Researcher: The target is a DUF1801 domain-containing protein from a Paracoccaceae bacterium.

Target sequence: MRKFADPNVEITFYEFPEPRRELLFDLRDTIYRVSEADKRIGDLSEELRWGDPSYITAQTNSGSTVRLGLFGKTKVALLFHCKTSLVEDFKQKYSNELKYSKNRAIVIDPLSVPPTEILENCIHASLTYKLRDS

Starting nanobody sequence: QVQLQESGGGLVQAGGSLRLSCAASGRTSSITAIGWFRQAPGKEREFVAAVRWNSGRAYNADSVKGRFTISRDNAKNTVSLQMNSLKPEDTAVYYCAAMTYNRATGKYTSYWGQGTQVTVSS

Predicted starting complex, target first:
Amino acid sequence: MRKFADPNVEITFYEFPEPRRELLFDLRDTIYRVSEADKRIGDLSEELRWGDPSYITAQTNSGSTVRLGLFGKTKVALLFHCKTSLVEDFKQKYSNELKYSKNRAIVIDPLSVPPTEILENCIHASLTYKLRDS
Amino acid sequence: QVQLQESGGGLVQAGGSLRLSCAASGRTSSITAIGWFRQAPGKEREFVAAVRWNSGRAYNADSVKGRFTISRDNAKNTVSLQMNSLKPEDTAVYYCAAMTYNRATGKYTSYWGQGTQVTVSS
């Protein structure tokens, strides 16, 4: 598991209730795996924004921020910036594979097997969002 | 700014107990949580326990659950870590850390104490 540099983020992760905490740790590892696989993304900044762990392309400015959070009483959200077209695009491409909330979140059940490769594609699309127009 | 001072470390036999204390001073109104972290020689720092400043809700790492209890002293701007059923693997330098939030800037910041040694002999 990737080491935490910011104790504010670390304590927030340990406050998440199980089984959602385990899924949120797995999603965190997935975000870093995606960024490490594509050098255009660079090193991510990890910080709290509005209380949520947030992953920012601060080194390269290659994309849009990805956030992690709770959704309702039992689920997890992988959140994307509302001004992007990302979730709308995901709904068209992955309508049967993913669950969504409005145009800002992929909603994931910690008790199901997540579609990891599809989630990697979605995270990658966000972290490279500003590269799609160049 | 926030200053932290740990106390209560020392040498104890396995199965024994210690109580660590963390006293906060300075701009304590910005504190949202205080946590304990520990670092054993040759290992990375690990989370032990935290308490939310206003609510008193506490959270523990799995490795210490049922053995360690973190609590806030309402009167003193202090946080205590009661450590029971101590094991040799609990031997480490224990650090308290204060998590702060600046409402005007939206920034989260942390402050660290200097650490206190806990040694558990078998």

Modeller: Every structure here, and everything said about binding, is computed rather than measured.

Researcher: Numbering each chain sequentially, the first variant combines R52T, Y59I and S110N in the nanobody. In CDR2, Arg52 forms a salt bridge with the target's Glu15, and Tyr59 rests against that same glutamate. In CDR3, Ser110 touches the target's Pro7. What happens?

Modeller: The combination is predicted to be neutral, so the starting design remains the incumbent, the best so far. Thr52 only grazes Glu15, Ile59 contacts target Tyr14 and Glu15, and Asn110 keeps Pro7 while hydrogen bonding to target Asp6 and Asn8. The new contacts may offset the lost salt bridge.

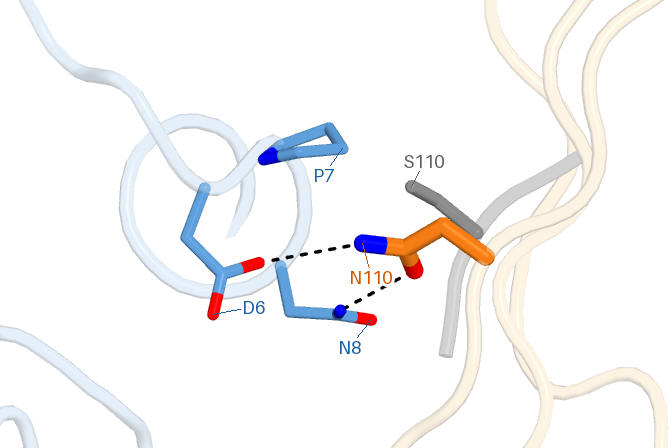
S110N beside target Asp6, Pro7 and Asn8, with the old side chain gray, the new one orange and target residues blue. The close-ups each come from a single predicted structure, whose polar contacts are dashed; the description keeps to bonds found in a majority of the models.

Researcher: What about Y108K? The binder's Tyr108, in CDR3, lies against target Asn8 and Leu48 and hydrogen bonds to the backbone of target Gly51.

Modeller: Predicted affinity is far lower. No reliable binding arrangement emerges, so there are no new contacts to interpret. A flexible, charged chain is probably a poor substitute for a ring next to a leucine.

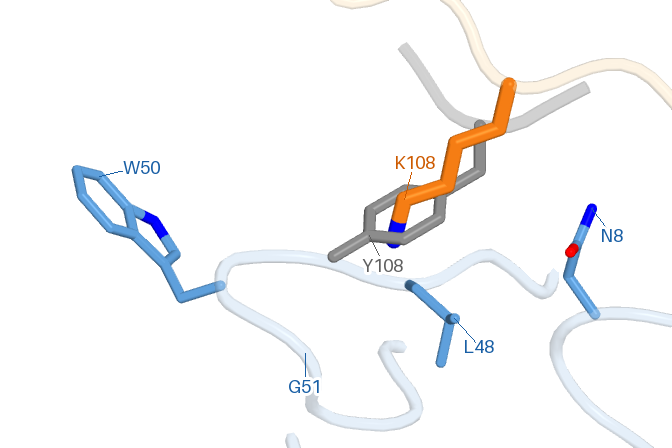
Y108K with target Asn8, Leu48, Trp50 and Gly51.

Researcher: Take R52H, Y108V and T109G together. Arg52 pairs with Glu15, Tyr108 contacts Asn8, Leu48 and Gly51, and the backbone of the binder's Thr109 hydrogen bonds to Asn8.

Modeller: This variant is much less likely to bind, by the model, which again cannot place the nanobody with confidence. It gives up a dependable positive charge, removes a ring and may loosen CDR3 with a glycine, but the blame cannot be apportioned.

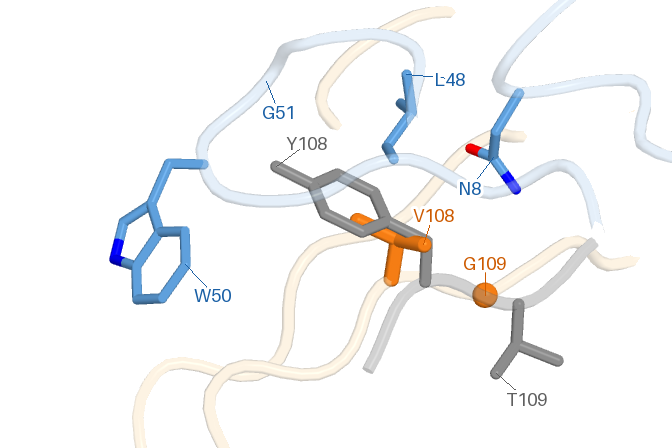
Y108V and T109G with target Asn8, Leu48, Trp50 and Gly51.

Researcher: And Y108P, where tyrosine touches Asn8 and Leu48 and bonds to Gly51?

Modeller: That is expected to hurt. Proline still meets Asn8 and Leu48, but the hydrogen bond is gone. Its compact ring seems to supply only part of what tyrosine offers.

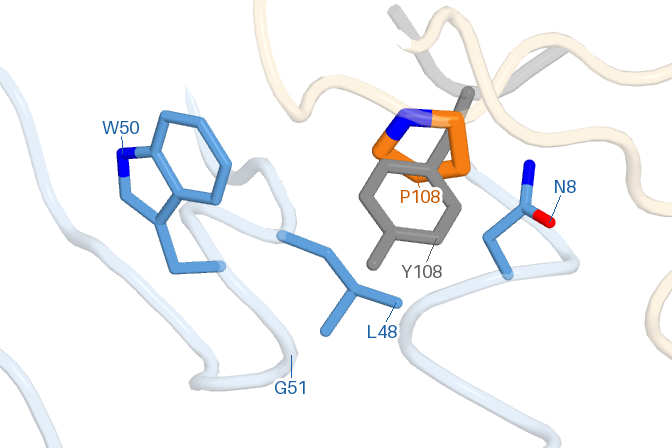
Y108P with target Asn8, Leu48, Trp50 and Gly51.

Researcher: How does T109S fare? Thr109 holds the target's Asn8 through a backbone hydrogen bond.

Modeller: The mutation is predicted to be beneficial, and this variant becomes the incumbent. Ser109 makes the same bond, so the contacts do not explain the gain. Dropping threonine's methyl group may let the loop settle more comfortably.

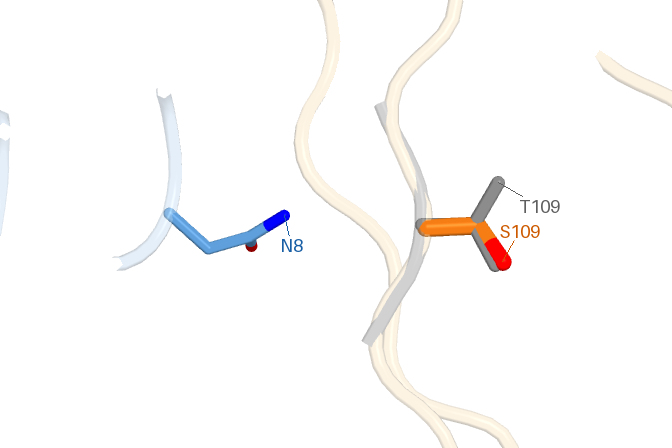
T109S with target Asn8.

Researcher: With Ser109 in place, what does Y108I do? The tyrosine still contacts Asn8, Leu48 and the Gly51 backbone.

Modeller: It is predicted to be strongly deleterious, and no trustworthy complex results. Isoleucine is hydrophobic but branches near the backbone and cannot donate a side-chain hydrogen bond. Hydrophobicity alone is apparently not enough here.

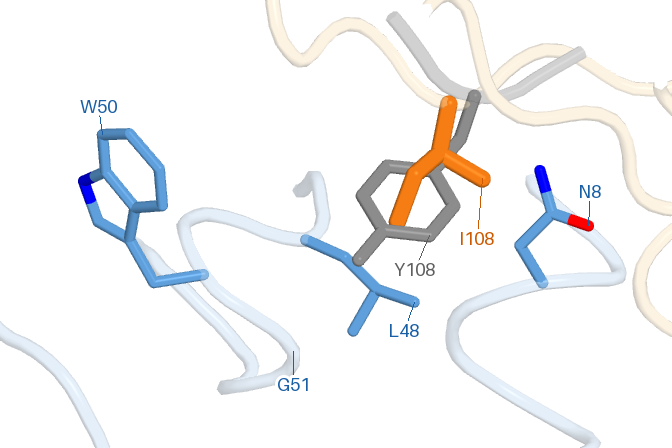
Y108I with target Asn8, Leu48, Trp50 and Gly51.

Researcher: Y108F removes only the hydroxyl from the residue that meets Asn8, Leu48 and Gly51. How does it compare?

Modeller: Predicted affinity is lower. Phenylalanine touches all three target residues but makes no hydrogen bond to Gly51. Since the rings are otherwise identical, this suggests that the hydroxyl supplies that bond and that the bond matters.

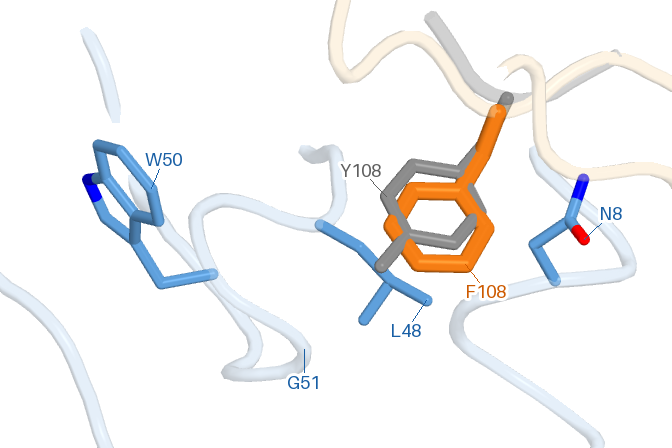
Y108F with target Asn8, Leu48, Trp50 and Gly51.

Researcher: What about S110I, at the serine that rests on the target's Pro7?

Modeller: It is predicted to be harmless but no improvement, so it is not kept. Ile110 reaches both Pro7 and Asn8. Elsewhere, the binder's Tyr59 gains contact with Tyr14 while its Met99 loses Pro7, and these shifts may roughly cancel.

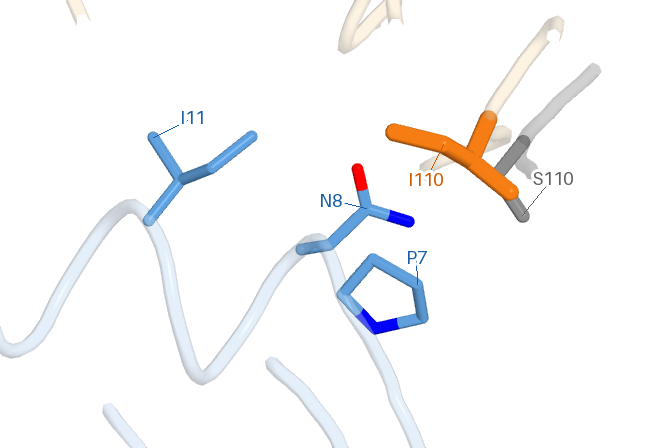
S110I with target Pro7, Asn8 and Ile11.

Researcher: Y108W puts a larger aromatic where tyrosine contacts Asn8 and Leu48 and bonds to Gly51. What is the prediction?

Modeller: The nanobody is less likely to bind, by the model. Tryptophan keeps Asn8 and Leu48 but not Gly51. Its ring NH can donate a hydrogen bond, though presumably not from the spot that tyrosine's hydroxyl occupies.

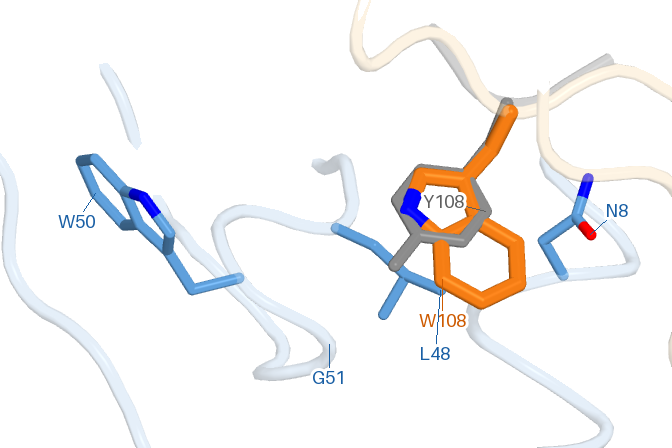
Y108W with target Asn8, Leu48, Trp50 and Gly51.

Researcher: And Y108Q, an amide in place of the ring that meets Asn8, Leu48 and Gly51?

Modeller: Expect it to hurt badly. Gln108 still touches Asn8 and Leu48, without bonding to Gly51. Phenylalanine loses that bond at a smaller cost, so the additional penalty may come from trading a rigid surface for a flexible polar chain.

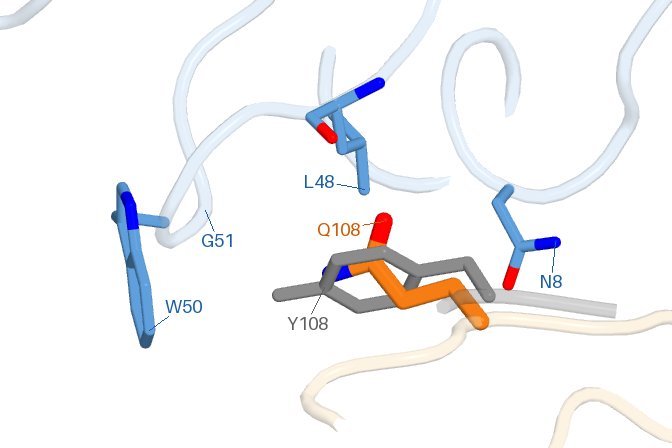
Y108Q with target Asn8, Leu48, Trp50 and Gly51.

Researcher: Y108H offers a ring that is also polar. How does it compare with tyrosine's hold on Asn8, Leu48 and Gly51?

Modeller: Histidine is predicted to be harmful, though less so than glutamine. It sits against Asn8 and Leu48 and is probably too short to bond to Gly51. Rings seem to limit the damage at this position without matching tyrosine.

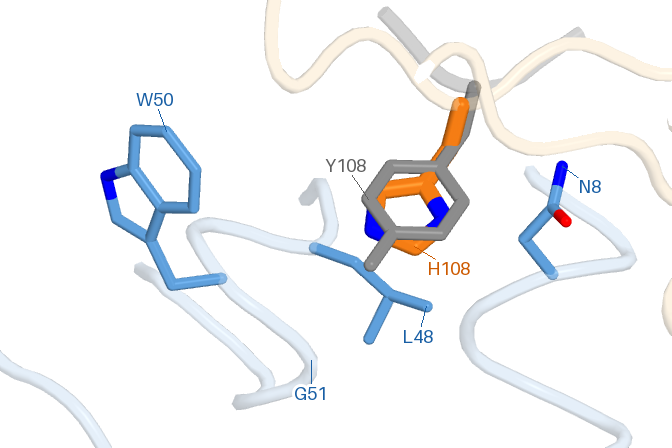
Y108H with target Asn8, Leu48, Trp50 and Gly51.

Researcher: Consider Y101L, K107R and S110I together, all in CDR3. Neither Tyr101 nor Lys107 has a lasting contact with the target, and Ser110 touches Pro7.

Modeller: Predicted affinity is higher, and all three enter the incumbent. Leu101 makes no lasting contact, Arg107 lies against target Arg49 despite their like charges, and Ile110 covers Pro7 and Asn8. The binder's Gly106 gains a backbone-to-backbone hydrogen bond with target Trp50, and Tyr108 now also presses on Trp50 and Gly51. Binder Ala50 loses target Ile11, and Met99 loses Pro7.

A closer fit of the loop along target residues 49 to 51 may explain the gain. S110I alone is predicted to be neutral, so the others probably contribute, but no single mutation can take the credit.

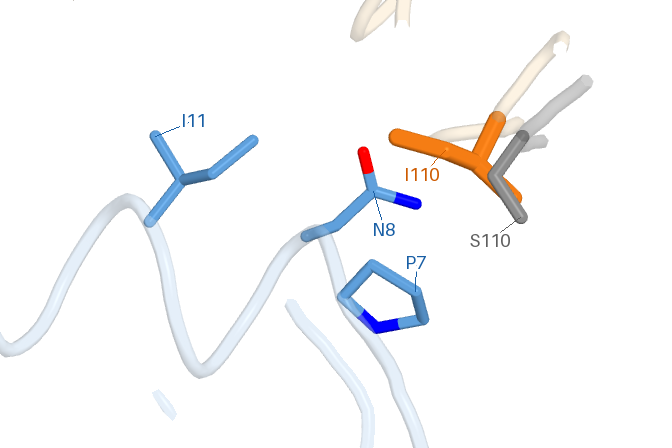
S110I with target Pro7, Asn8 and Ile11.

Researcher: What of Y59V? In the incumbent, Tyr59 spans Ile11, Tyr14 and Glu15 on a target helix.

Modeller: That mutation is predicted to be deleterious. Valine keeps Tyr14 and Glu15 but loses Ile11. Although Ala50 regains Ile11, the framework's Phe37 loses target Glu10 and Ile110 loses Asn8. Valine may cover too little of the helix; the earlier isoleucine at 59 comes with other mutations, so it cannot settle how much bulk is needed.

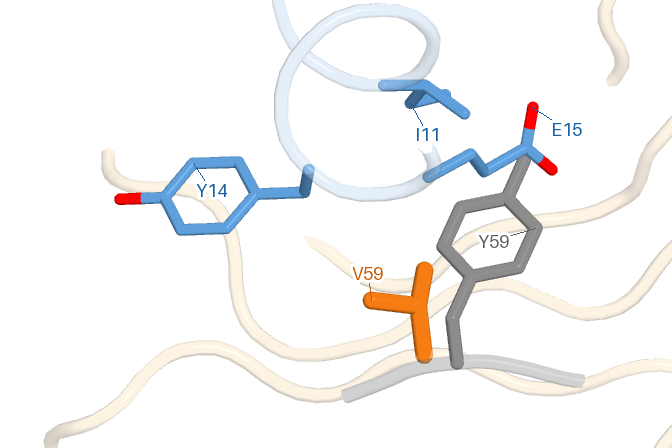
Y59V with target Ile11, Tyr14 and Glu15.

Researcher: How about M99Q? Met99, in CDR3, lies against the target's Asn8 and Ile11.

Modeller: It is expected to help, and it joins the incumbent. Gln99 keeps both contacts and adds hydrogen bonds to the Asn8 backbone and to target Thr12. Tyr59 also gains one to the Ile11 backbone. Glutamine has roughly methionine's reach, and its amide seems better suited to the polar groups surrounding Ile11.

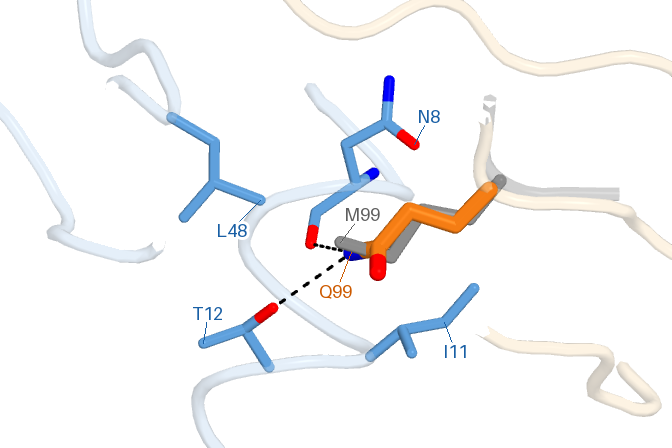
M99Q with target Asn8, Ile11, Thr12 and Leu48.

Researcher: R52M swaps out the arginine that leans on Glu15 and forms a salt bridge with it. What follows?

Modeller: The variant is far less likely to bind, by the model. Methionine touches Glu15 but has no charge to pair with it, and Tyr59 loses its bond to Ile11. The salt bridge looks valuable in this design. It may not be indispensable, since the first variant lacks it too, alongside other mutations, with no predicted net cost.

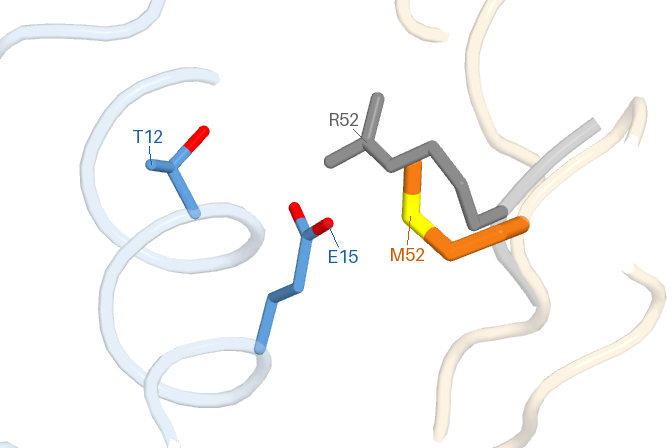
R52M with target Thr12 and Glu15.

Researcher: Take R103S, T105R and Y108L together. In CDR3, Arg103 and Thr105 only brush the target's Trp50. Tyr108 now contacts Asn8 and everything from Leu48 to Gly51, and keeps its hydrogen bond.

Modeller: The set is predicted to be very harmful. Ser103 and Arg105 have no persistent contacts, and Leu108 retains only Asn8. Gln99 trades its bonds to the Asn8 backbone and Thr12 for a different one to Asn8, and Tyr59 loses its bond to Ile11, while the backbone of framework Phe47 gains one to Glu10. Losing tyrosine is a plausible cause, given the other substitutions there, but this variant does not isolate it.

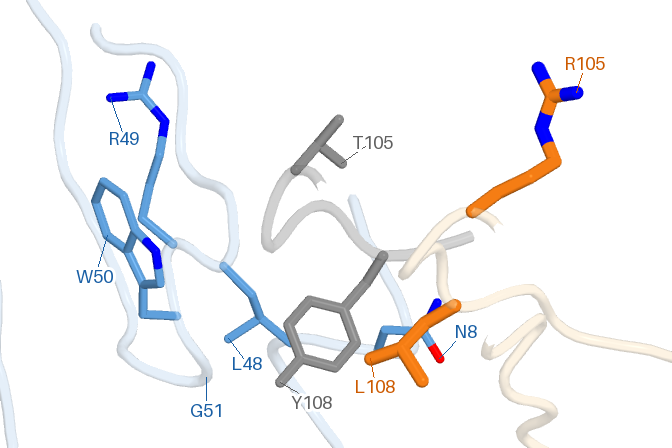
Y108L and T105R with target Asn8, Leu48, Arg49, Trp50 and Gly51.

Researcher: What does G106E do? Gly106 pairs backbone to backbone with the target's Trp50.

Modeller: Predicted affinity is about the same, and the incumbent keeps glycine. Glu106 makes a hydrogen bond to Trp50 in place of the backbone pairing, while Tyr108 loses touch with Arg49 and Trp50. There seems to be room for a side chain, with no net reward.

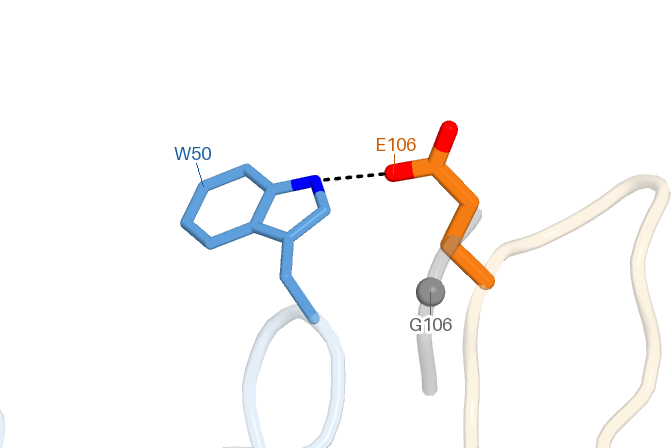
G106E with target Trp50.

Researcher: And Y108V by itself, replacing the tyrosine that touches Asn8 and Leu48 through Gly51?

Modeller: It is expected to hurt severely. Valine keeps only Asn8 and Leu48. Gln99 loses Ile11 and its Thr12 bond, and Tyr59 loses its Ile11 bond. New hydrogen bonds from Phe47 to Glu10 and from Gln99 to Asn8 apparently do not compensate. These changes resemble those in the leucine variant, suggesting that Tyr108 also helps position the rest of the interface.

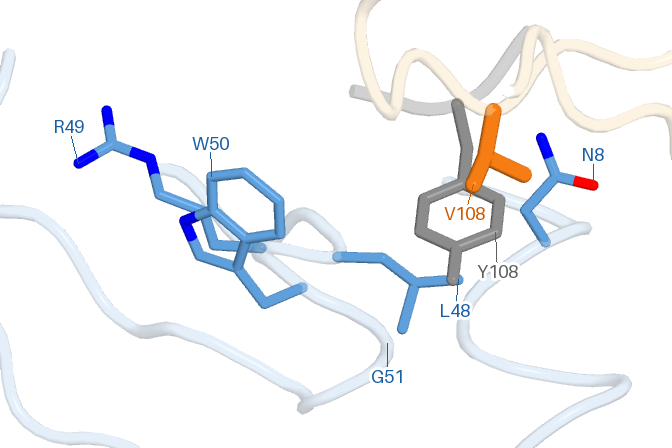
Y108V with target Asn8, Leu48, Arg49, Trp50 and Gly51.

Researcher: Which design comes out best overall?

Modeller: The one carrying M99Q, Y101L, K107R, T109S and S110I. Its predicted affinity is much higher than the starting nanobody's, and its interface is modelled with confidence.

Final sequence: QVQLQESGGGLVQAGGSLRLSCAASGRTSSITAIGWFRQAPGKEREFVAAVRWNSGRAYNADSVKGRFTISRDNAKNTVSLQMNSLKPEDTAVYYCAAQTLNRATGRYSIYWGQGTQVTVSS

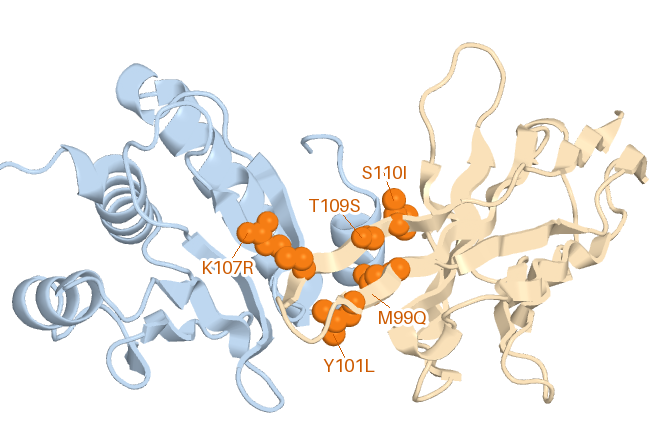
The whole final complex, with the target pale blue, the binder pale orange and side chains that differ from the start as orange spheres.

Researcher: What does this target want from a binder?

Modeller: The predictions favor a binder that grips two patches. One is the target helix from Pro7 to Glu15. The framework aromatics Phe37, Phe47 and Trp112 cover its Pro7, Glu10, Ile11 and Tyr14 between them, though no variant tests those positions. Glutamine at binder position 99 adds hydrogen bonds around Asn8 and Thr12, tyrosine at 59 spans the helix, and Arg52 and Arg57 supply positive charge opposite Glu15. Serine is preferred to threonine at 109, where the backbone holds Asn8, and position 110 accepts serine or isoleucine.

The other patch runs from target Leu48 to Gly51. It calls for tyrosine at binder position 108, with a ring to lie against it and a hydroxyl that appears to reach the Gly51 backbone. Glycine or glutamate serves at 106, while Leu101 and Arg107 have support only as part of a combination.

The predictions argue against shrinking Tyr59 to valine, replacing Arg52 with uncharged methionine and, most consistently, replacing Tyr108, especially with a side chain that has no ring.